Designing a nanobody against PilT

The binder covers a mostly helical surface of the twitching motility protein PilT from an Actinomycetes bacterium, along with nearby strand and loop residues. Small and nonpolar side chains mix there with charged ones.

The target sequence, possibly one domain of the protein: MLAERLGAKVHVSAVTLAETLRGGPRDARVHSLVKSAVPHPVTPGLGRAAGELLGRTGRADAVDAIVAVTASGLGQRVRILTSDPDDLRALTAEMDGVSVVAV

The starting nanobody: QVQLVESGGGSAQPGGSLRLSCAVSGSTSNIFYMGWFRQAPGKQRELVARILVAVSIINYADSVKGRFTISRDNGWNTVYLQSNSLKPEDSAVYYCNVQRLNGLFGPEGDYWGQGTQVTVSS

The two are predicted to dock like this:
Amino acid sequence: MLAERLGAKVHVSAVTLAETLRGGPRDARVHSLVKSAVPHPVTPGLGRAAGELLGRTGRADAVDAIVAVTASGLGQRVRILTSDPDDLRALTAEMDGVSVVAV
Amino acid sequence: QVQLVESGGGSAQPGGSLRLSCAVSGSTSNIFYMGWFRQAPGKQRELVARILVAVSIINYADSVKGRFTISRDNGWNTVYLQSNSLKPEDSAVYYCNVQRLNGLFGPEGDYWGQGTQVTVSS
């Protein structure tokens, strides 16, 4: 799962690298994408904010919450690309300028 | 990048009120938390109040619930702490704090003001 801003830049949370990289040859596609993206670390503050969002929404997926909070900080017209949109739509329901796109 | 300037501190009687302000300037588009911390002499800095910007979730320290109110202006250029029913144990230096996203090559995302002293007479 990746956070994206409409326009020129692709953004990625470091937490999604743990979901996608496995140390094998398929990782080359992920490394190529990350090379052109703006990476975002998961700081203690960001982790705390994700936990508060999970509590408010009743959700449990910490990775999705970290992605949602990261996206909310990028400004307007941010699209989150995901193969599993339900949790992210719930997490971002109150976030102006953030939409979720199923891929 | 982000500059924070606190004001509104000073002296109060027990039961009195002060309104703290924090002017926020610079690169403000990537902020996810805004809030206030305080530090009394010989103690660790502690959270007073914080807003998760995108969804307006507000957290208060238990010691200030019902007495203090955090708020902000429409543009998130100023964050306020309305501090009512003040007690001597509220005496501390109060710091504005902003947490923003950072990229791999960006600066730290945790910014602090210089602090403003609040003194409640015993």

Residues are numbered sequentially along each chain, not by an antibody scheme. All structures here are computed, so every effect on binding is a prediction rather than a measurement. Each design makes its swaps in the binder and is compared with the parent, the best design up to that point.

1. The binder's Tyr33, in CDR1, lies against the target's Ala49 and Glu52, hydrogen bonding to the Ala49 backbone and to Glu52. Does predicted binding survive swapping tyrosine 33 to isoleucine? Result: No, it is predicted to weaken sharply, and the parent stays. The model cannot place this binder reliably. Isoleucine has neither the ring nor the hydroxyl, and both probably matter here.

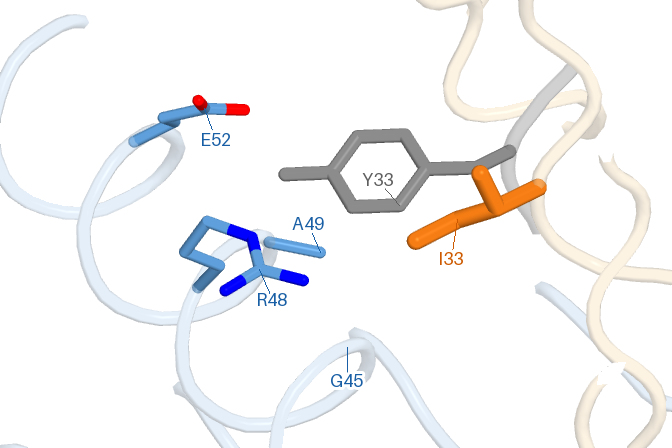
Tyrosine 33 to isoleucine beside the target's Arg48, Ala49 and Glu52, with the old side chain gray, the new one orange and target residues blue. Here and below, any dashes link polar atoms that lie close in one sampled model; the description keeps to bonds found in a majority of the models.

2. The binder's Ser29, in CDR1, has no regular partner, while its Leu104, in CDR3, rests on the target's Pro39. Is swapping serine 29 to isoleucine and leucine 104 to proline bad news for predicted binding? Result: Yes, modelled binding suffers, and neither swap is kept. The binding position becomes uncertain. Proline may constrain CDR3 awkwardly, but the two effects cannot be separated.

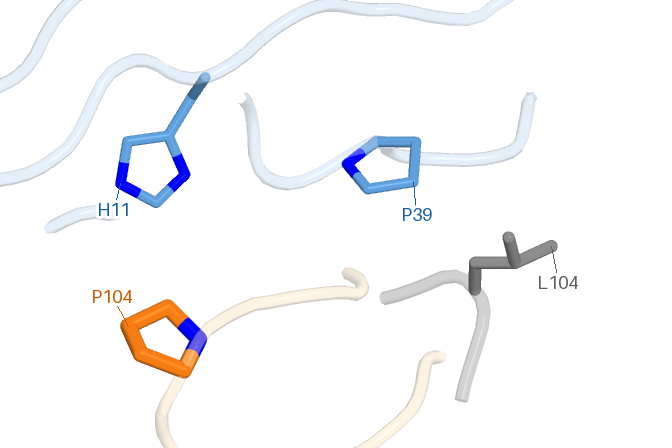
Leucine 104 to proline, laid onto the parent's pose, near the target's His11 and Pro39.

3. Like Tyr33, the binder's Arg50 in CDR2 reaches the target's Glu52, forming a salt bridge while sitting near the like-charged target Arg48. How does swapping tyrosine 33 to glutamine and arginine 50 to histidine affect predicted recognition? Result: Modelled recognition suffers, so the parent stands. No dependable complex emerges. Glutamine lacks the ring and histidine is shorter and mostly uncharged, so either could loosen the hold on Glu52.

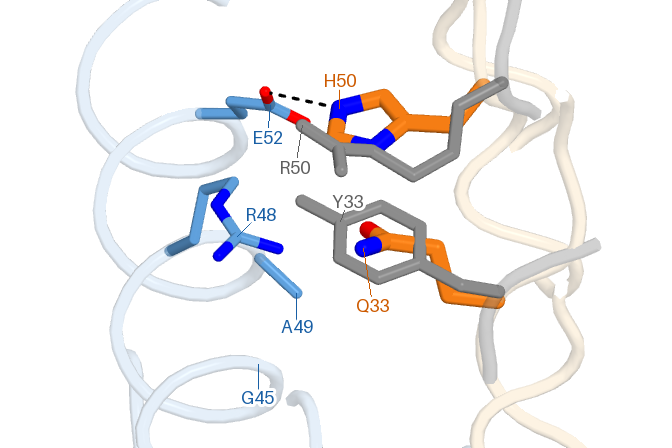
Tyrosine 33 to glutamine and arginine 50 to histidine, with the target's Arg48, Ala49 and Glu52.

4. The binder's Leu101, in CDR3, nestles among the target's His40, Thr70, Gly73 and Leu74. Good or bad for predicted binding: leucine 101 to methionine? Result: Very bad in the model, and the swap is dropped. The binder finds no settled position. Methionine is also nonpolar, so the site may favor leucine's particular branched shape.

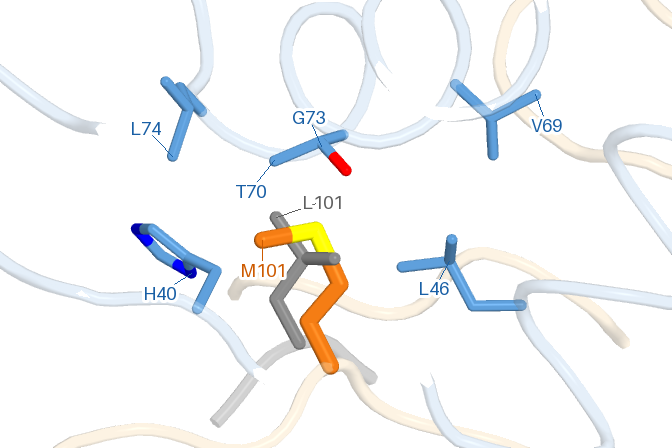
Leucine 101 to methionine among the target's His40, Thr70, Gly73 and Leu74.

5. In CDR2, the binder's Ile57 leans on the target's Arg56, and its Asn59 grazes the target's Glu52. What is the expected affinity change for isoleucine 57 to tyrosine with asparagine 59 to arginine? Result: A large predicted decrease, so the parent remains. The modelled arrangement is unreliable. Both replacements are bigger and could crowd the helix, and the new arginine might repel Arg56.

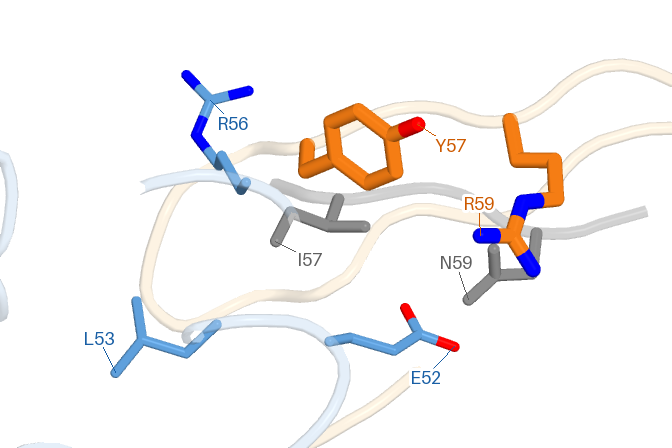
Isoleucine 57 to tyrosine and asparagine 59 to arginine, near the target's Glu52, Leu53 and Arg56.

6. The binder's Ala54, in CDR2, just brushes the target's Ser72, Glu94 and Met95, while its Ile57 meets the target's Arg56. Does predicted binding survive alanine 54 to methionine with isoleucine 57 to glutamine? Result: No, it is predicted to weaken greatly, and both swaps are discarded. The model offers no trustworthy placement. Extra bulk at 54 or a polar group at 57 could be responsible.

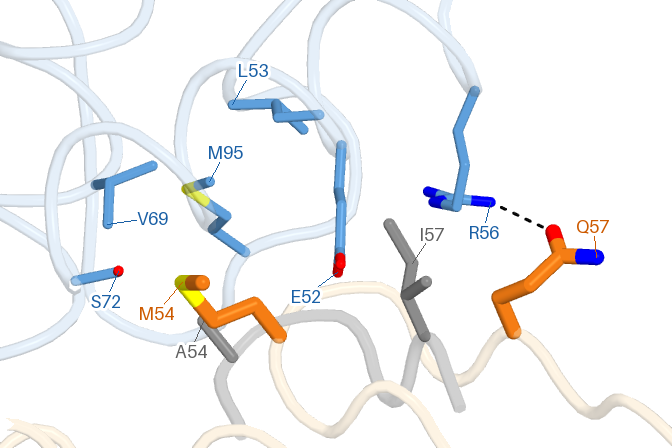
Alanine 54 to methionine and isoleucine 57 to glutamine, with the target's Arg56, Ser72 and Met95.

7. The binder's Asn102, in CDR3, touches the target's Pro41. Is asparagine 102 to tyrosine bad news for predicted binding? Result: No, good news: modelled binding rises, and this design becomes the parent. Tyr102 packs against both Pro41 and Thr43 of the target, although the binder's Leu104 leaves the target's Pro39. The broad ring probably covers this loop better than a small amide.

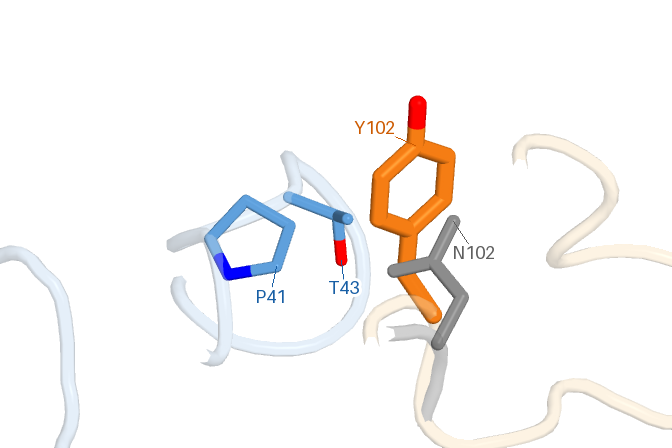
Asparagine 102 to tyrosine beside the target's Pro41 and Thr43.

8. In this parent, the binder's Ile57 lies across the target's Glu52 and Arg56. What does isoleucine 57 to threonine do to predicted recognition? Result: Modelled recognition suffers badly, and isoleucine stays. The complex loses its clear orientation. Threonine keeps the branching but is smaller and more polar, which suggests that the carbon stems of these charged target residues suit a larger nonpolar partner.

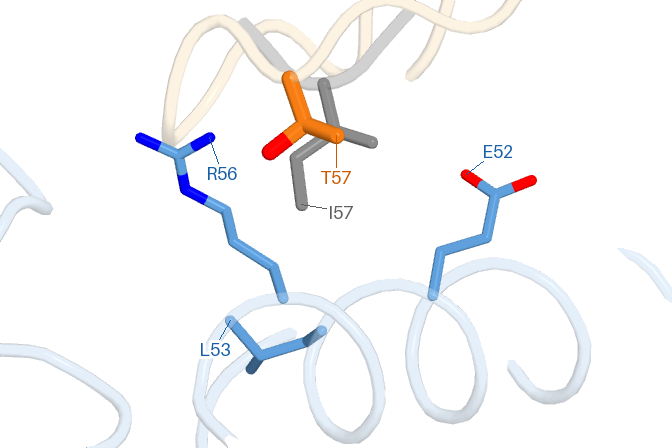
Isoleucine 57 to threonine near the target's Glu52, Leu53 and Arg56.

9. The binder's Val53, in CDR2, makes no lasting contact with the target. Good or bad for predicted binding: valine 53 to phenylalanine? Result: Very bad by prediction, so the parent is unchanged. The model cannot settle on a complex. Target contacts do not explain this; the ring may disturb the shape of CDR2 itself.

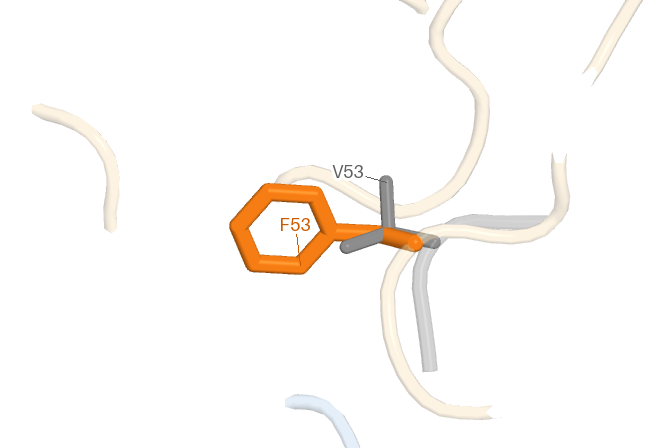
Valine 53 to phenylalanine, with no target residue close enough to draw.

10. The binder's Tyr33 now covers the target's Gly45, Arg48, Ala49 and Glu52 with its hydrogen bonds in place, and its Leu101 still meets the target's His40, Thr70, Gly73 and Leu74. What is the expected affinity change for tyrosine 33 to glycine with leucine 101 to valine? Result: A steep predicted decrease, and neither swap goes forward. No convincing placement is found. Both swaps shrink well-packed side chains, so either may leave a gap.

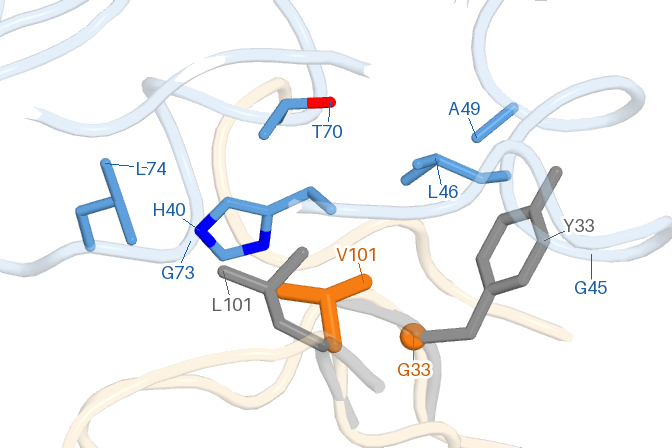
Tyrosine 33 to glycine and leucine 101 to valine, laid onto the parent's pose, with the target's His40, Ala49, Thr70 and Leu74.

11. The binder's Ser29 now skims the target's Gly73, Leu74 and Gly75. Does predicted binding survive serine 29 to leucine? Result: Yes, and it is predicted to improve, giving a new parent. Leu29 packs against the target's Leu74, a nonpolar pairing that may explain the gain. The binder's Phe32 shifts from the target's Gly45 and Ala49 toward Val69 and Gly73, and binder Ala54 meets target Met95. Binder Tyr33 loses its hydrogen bond to the target's Ala49 backbone.

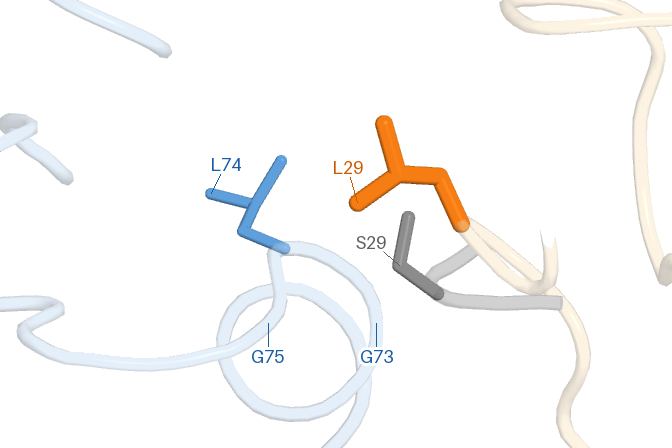
Serine 29 to leucine beside the target's Gly73, Leu74 and Gly75.

12. The binder's Phe32, in CDR1, sits on the target's Leu46, Val69 and Gly73, and its Phe105, in CDR3, on the target's Leu74. Is phenylalanine 32 to glycine with phenylalanine 105 to tyrosine bad news for predicted binding? Result: No, modelled binding rises, and both swaps enter the parent. Gly32 makes no steady contact, while Tyr105 keeps the packing on Leu74 and hydrogen bonds to its backbone. Binder Tyr33 regains its bond to target Ala49, but binder Leu29 leaves Leu74 and binder Arg50 loses its salt bridge. The added hydroxyl and the room freed at 32 may both help; neither is tested alone.

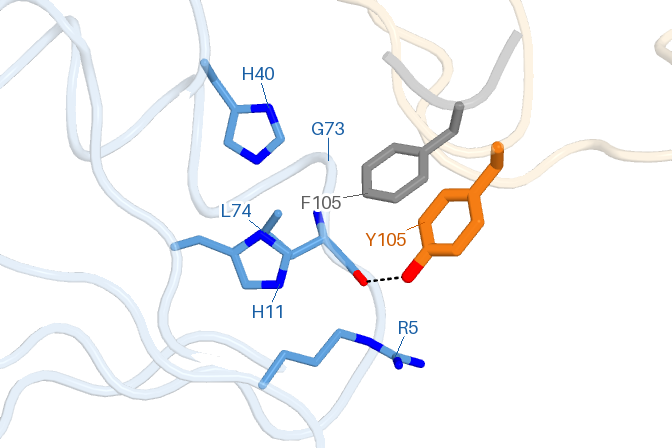
Phenylalanine 105 to tyrosine near the target's His40, Gly73 and Leu74.

13. The binder's Ile57 rests on the target's Glu52 and Arg56, and its Tyr105 holds the target's Leu74. How do isoleucine 57 to leucine and tyrosine 105 to alanine affect predicted recognition? Result: Modelled recognition suffers severely, and the parent is retained. Leu57 keeps both partners, whereas Ala105 loses the packing and the hydrogen bond. That casts suspicion on the alanine, without proving it. Binder Arg50 recovers its salt bridge to Glu52, but binder Asn59 loses a hydrogen bond there.

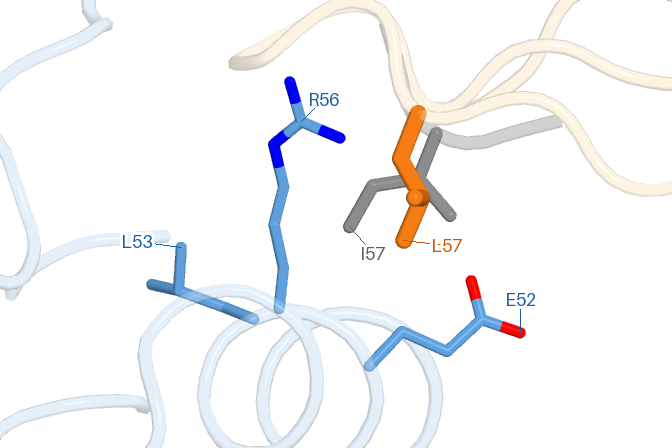
Isoleucine 57 to leucine near the target's Glu52, Leu53 and Arg56.

14. The binder's Leu52, in CDR2, presses on the target's Ala49. Good or bad for predicted binding: leucine 52 to valine? Result: Very bad in the model, so leucine stays. The binder's position is left in doubt. Valine is one carbon shorter and may fail to reach so small a target side chain.

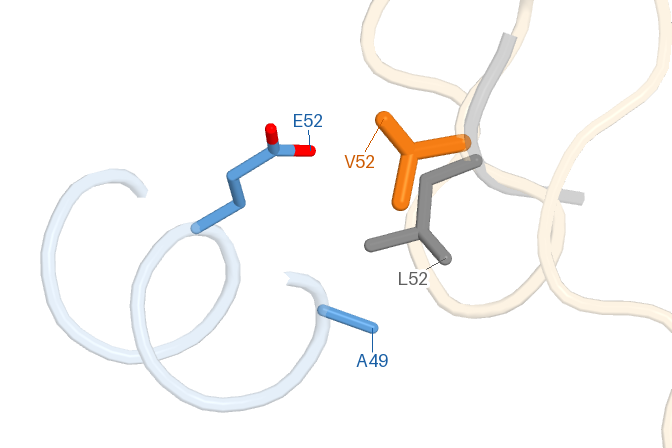
Leucine 52 to valine beside the target's Ala49 and Glu52.

15. The binder's Leu52 is again the starting point, against the target's Ala49. What is the expected affinity change for leucine 52 to tyrosine? Result: A large predicted decrease, and the parent holds. Again there is no reliable complex. With both a smaller and a larger replacement faring poorly, this spot seems to need a close fit in size and shape.

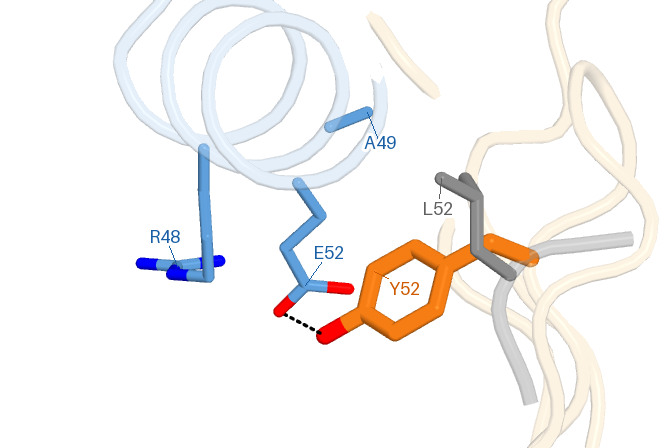
Leucine 52 to tyrosine near the target's Arg48, Ala49 and Glu52.

16. The binder's Tyr102 now contacts the target's His40, Pro41, Leu46 and Thr70, and hydrogen bonds to the Thr70 backbone. Does predicted binding survive tyrosine 102 to serine? Result: No, it is predicted to weaken drastically, and tyrosine is kept. Ser102 only grazes His40 and Pro41. The target's Leu74 also loses its packing with binder Leu104 and its hydrogen bond with binder Tyr105. The ring probably both fills this site and steadies CDR3.

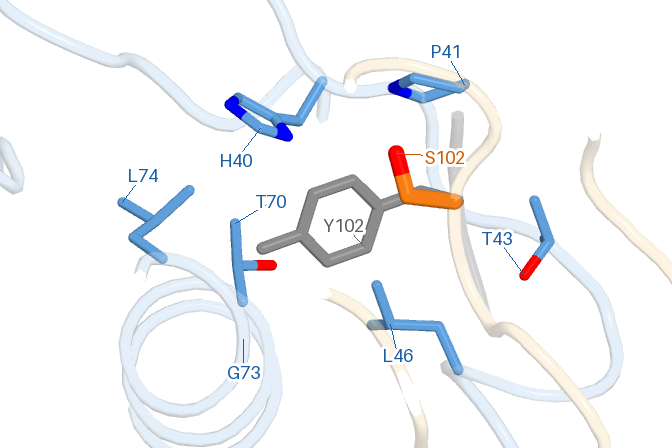
Tyrosine 102 to serine among the target's His40, Pro41, Leu46 and Thr70.

17. The binder's Ser56, in CDR2, makes only glancing contact with the target's Arg56. Is serine 56 to alanine bad news for predicted binding? Result: No, it is neutral news in the model, and the parent stays. Ala56 touches the arginine just as lightly, so the serine hydroxyl appears to contribute little.

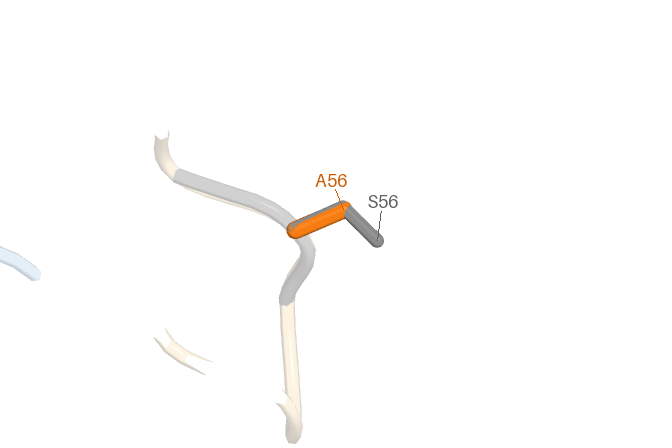
Serine 56 to alanine, with no target residue close enough to draw.

18. The binder's Asn30, in CDR1, lies on the target's Gly73, and its Leu52 on the target's Ala49. What do asparagine 30 to glutamate and leucine 52 to glutamate do to predicted recognition? Result: Modelled recognition suffers heavily, and both swaps are set aside. The model gives no credible placement. A charge at binder position 52 would spoil nonpolar packing and could repel the target's Glu52, though the swap at 30 may also contribute.

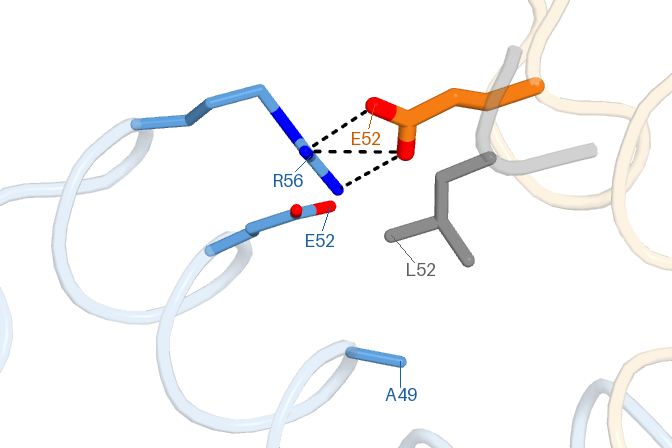
Leucine 52 to glutamate near the target's Ala49, Glu52 and Arg56.

19. The binder's Arg50 now packs against the target's Arg48, despite their matching charges. Good or bad for predicted binding: arginine 50 to tyrosine? Result: Very bad by prediction, so arginine remains. Tyr50 packs on the target's Glu52 and hydrogen bonds to it, but binder Asn59 loses its own bond there, and binder Leu104 and Tyr105 stop packing on the target's Leu74. The ring may shift the whole binder, costing more than it gains.

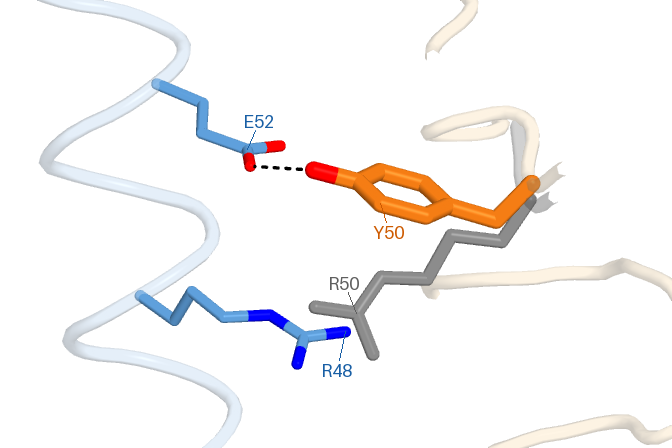
Arginine 50 to tyrosine beside the target's Arg48 and Glu52.

The best overall is design 12, which carries serine 29 to leucine, phenylalanine 32 to glycine, asparagine 102 to tyrosine and phenylalanine 105 to tyrosine. It is predicted to bind far better than the start, with a confidently modelled interface.

Its sequence: QVQLVESGGGSAQPGGSLRLSCAVSGSTLNIGYMGWFRQAPGKQRELVARILVAVSIINYADSVKGRFTISRDNGWNTVYLQSNSLKPEDSAVYYCNVQRLYGLYGPEGDYWGQGTQVTVSS

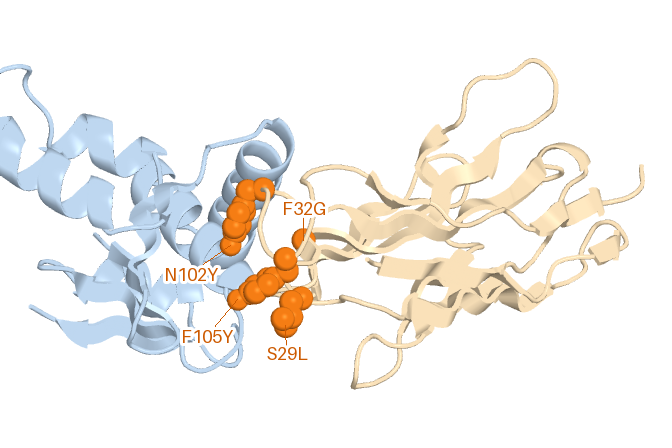
The whole final complex, with the target pale blue, the binder pale orange and side chains that differ from the start as orange spheres.

What does this target want from a binder? Along the target helix bearing Ala49, Glu52 and Arg56, the predictions favor tyrosine at binder position 33 for packing and hydrogen bonding, a snug leucine at 52, and a nonpolar side chain such as isoleucine at 57. Arginine is preferred at 50, even without a salt bridge. Binder Ala54 and Val55 add nonpolar contact with target Met95.

In CDR3, the predictions favor leucine at 101, which ends up against the target's Gly45 and Leu46, and tyrosines at 102 and 105, whose rings pack while they hydrogen bond to the target backbone at Thr70 and Leu74. Leucine is favored at binder position 29, though its contact does not persist, and 56 accepts serine or alanine.

The predictions argue against shrinking the binder's interface tyrosines, resizing its Leu52, making position 57 small and polar, or adding a ring at 53. Even a mild swap such as leucine 101 to methionine can carry a large predicted cost.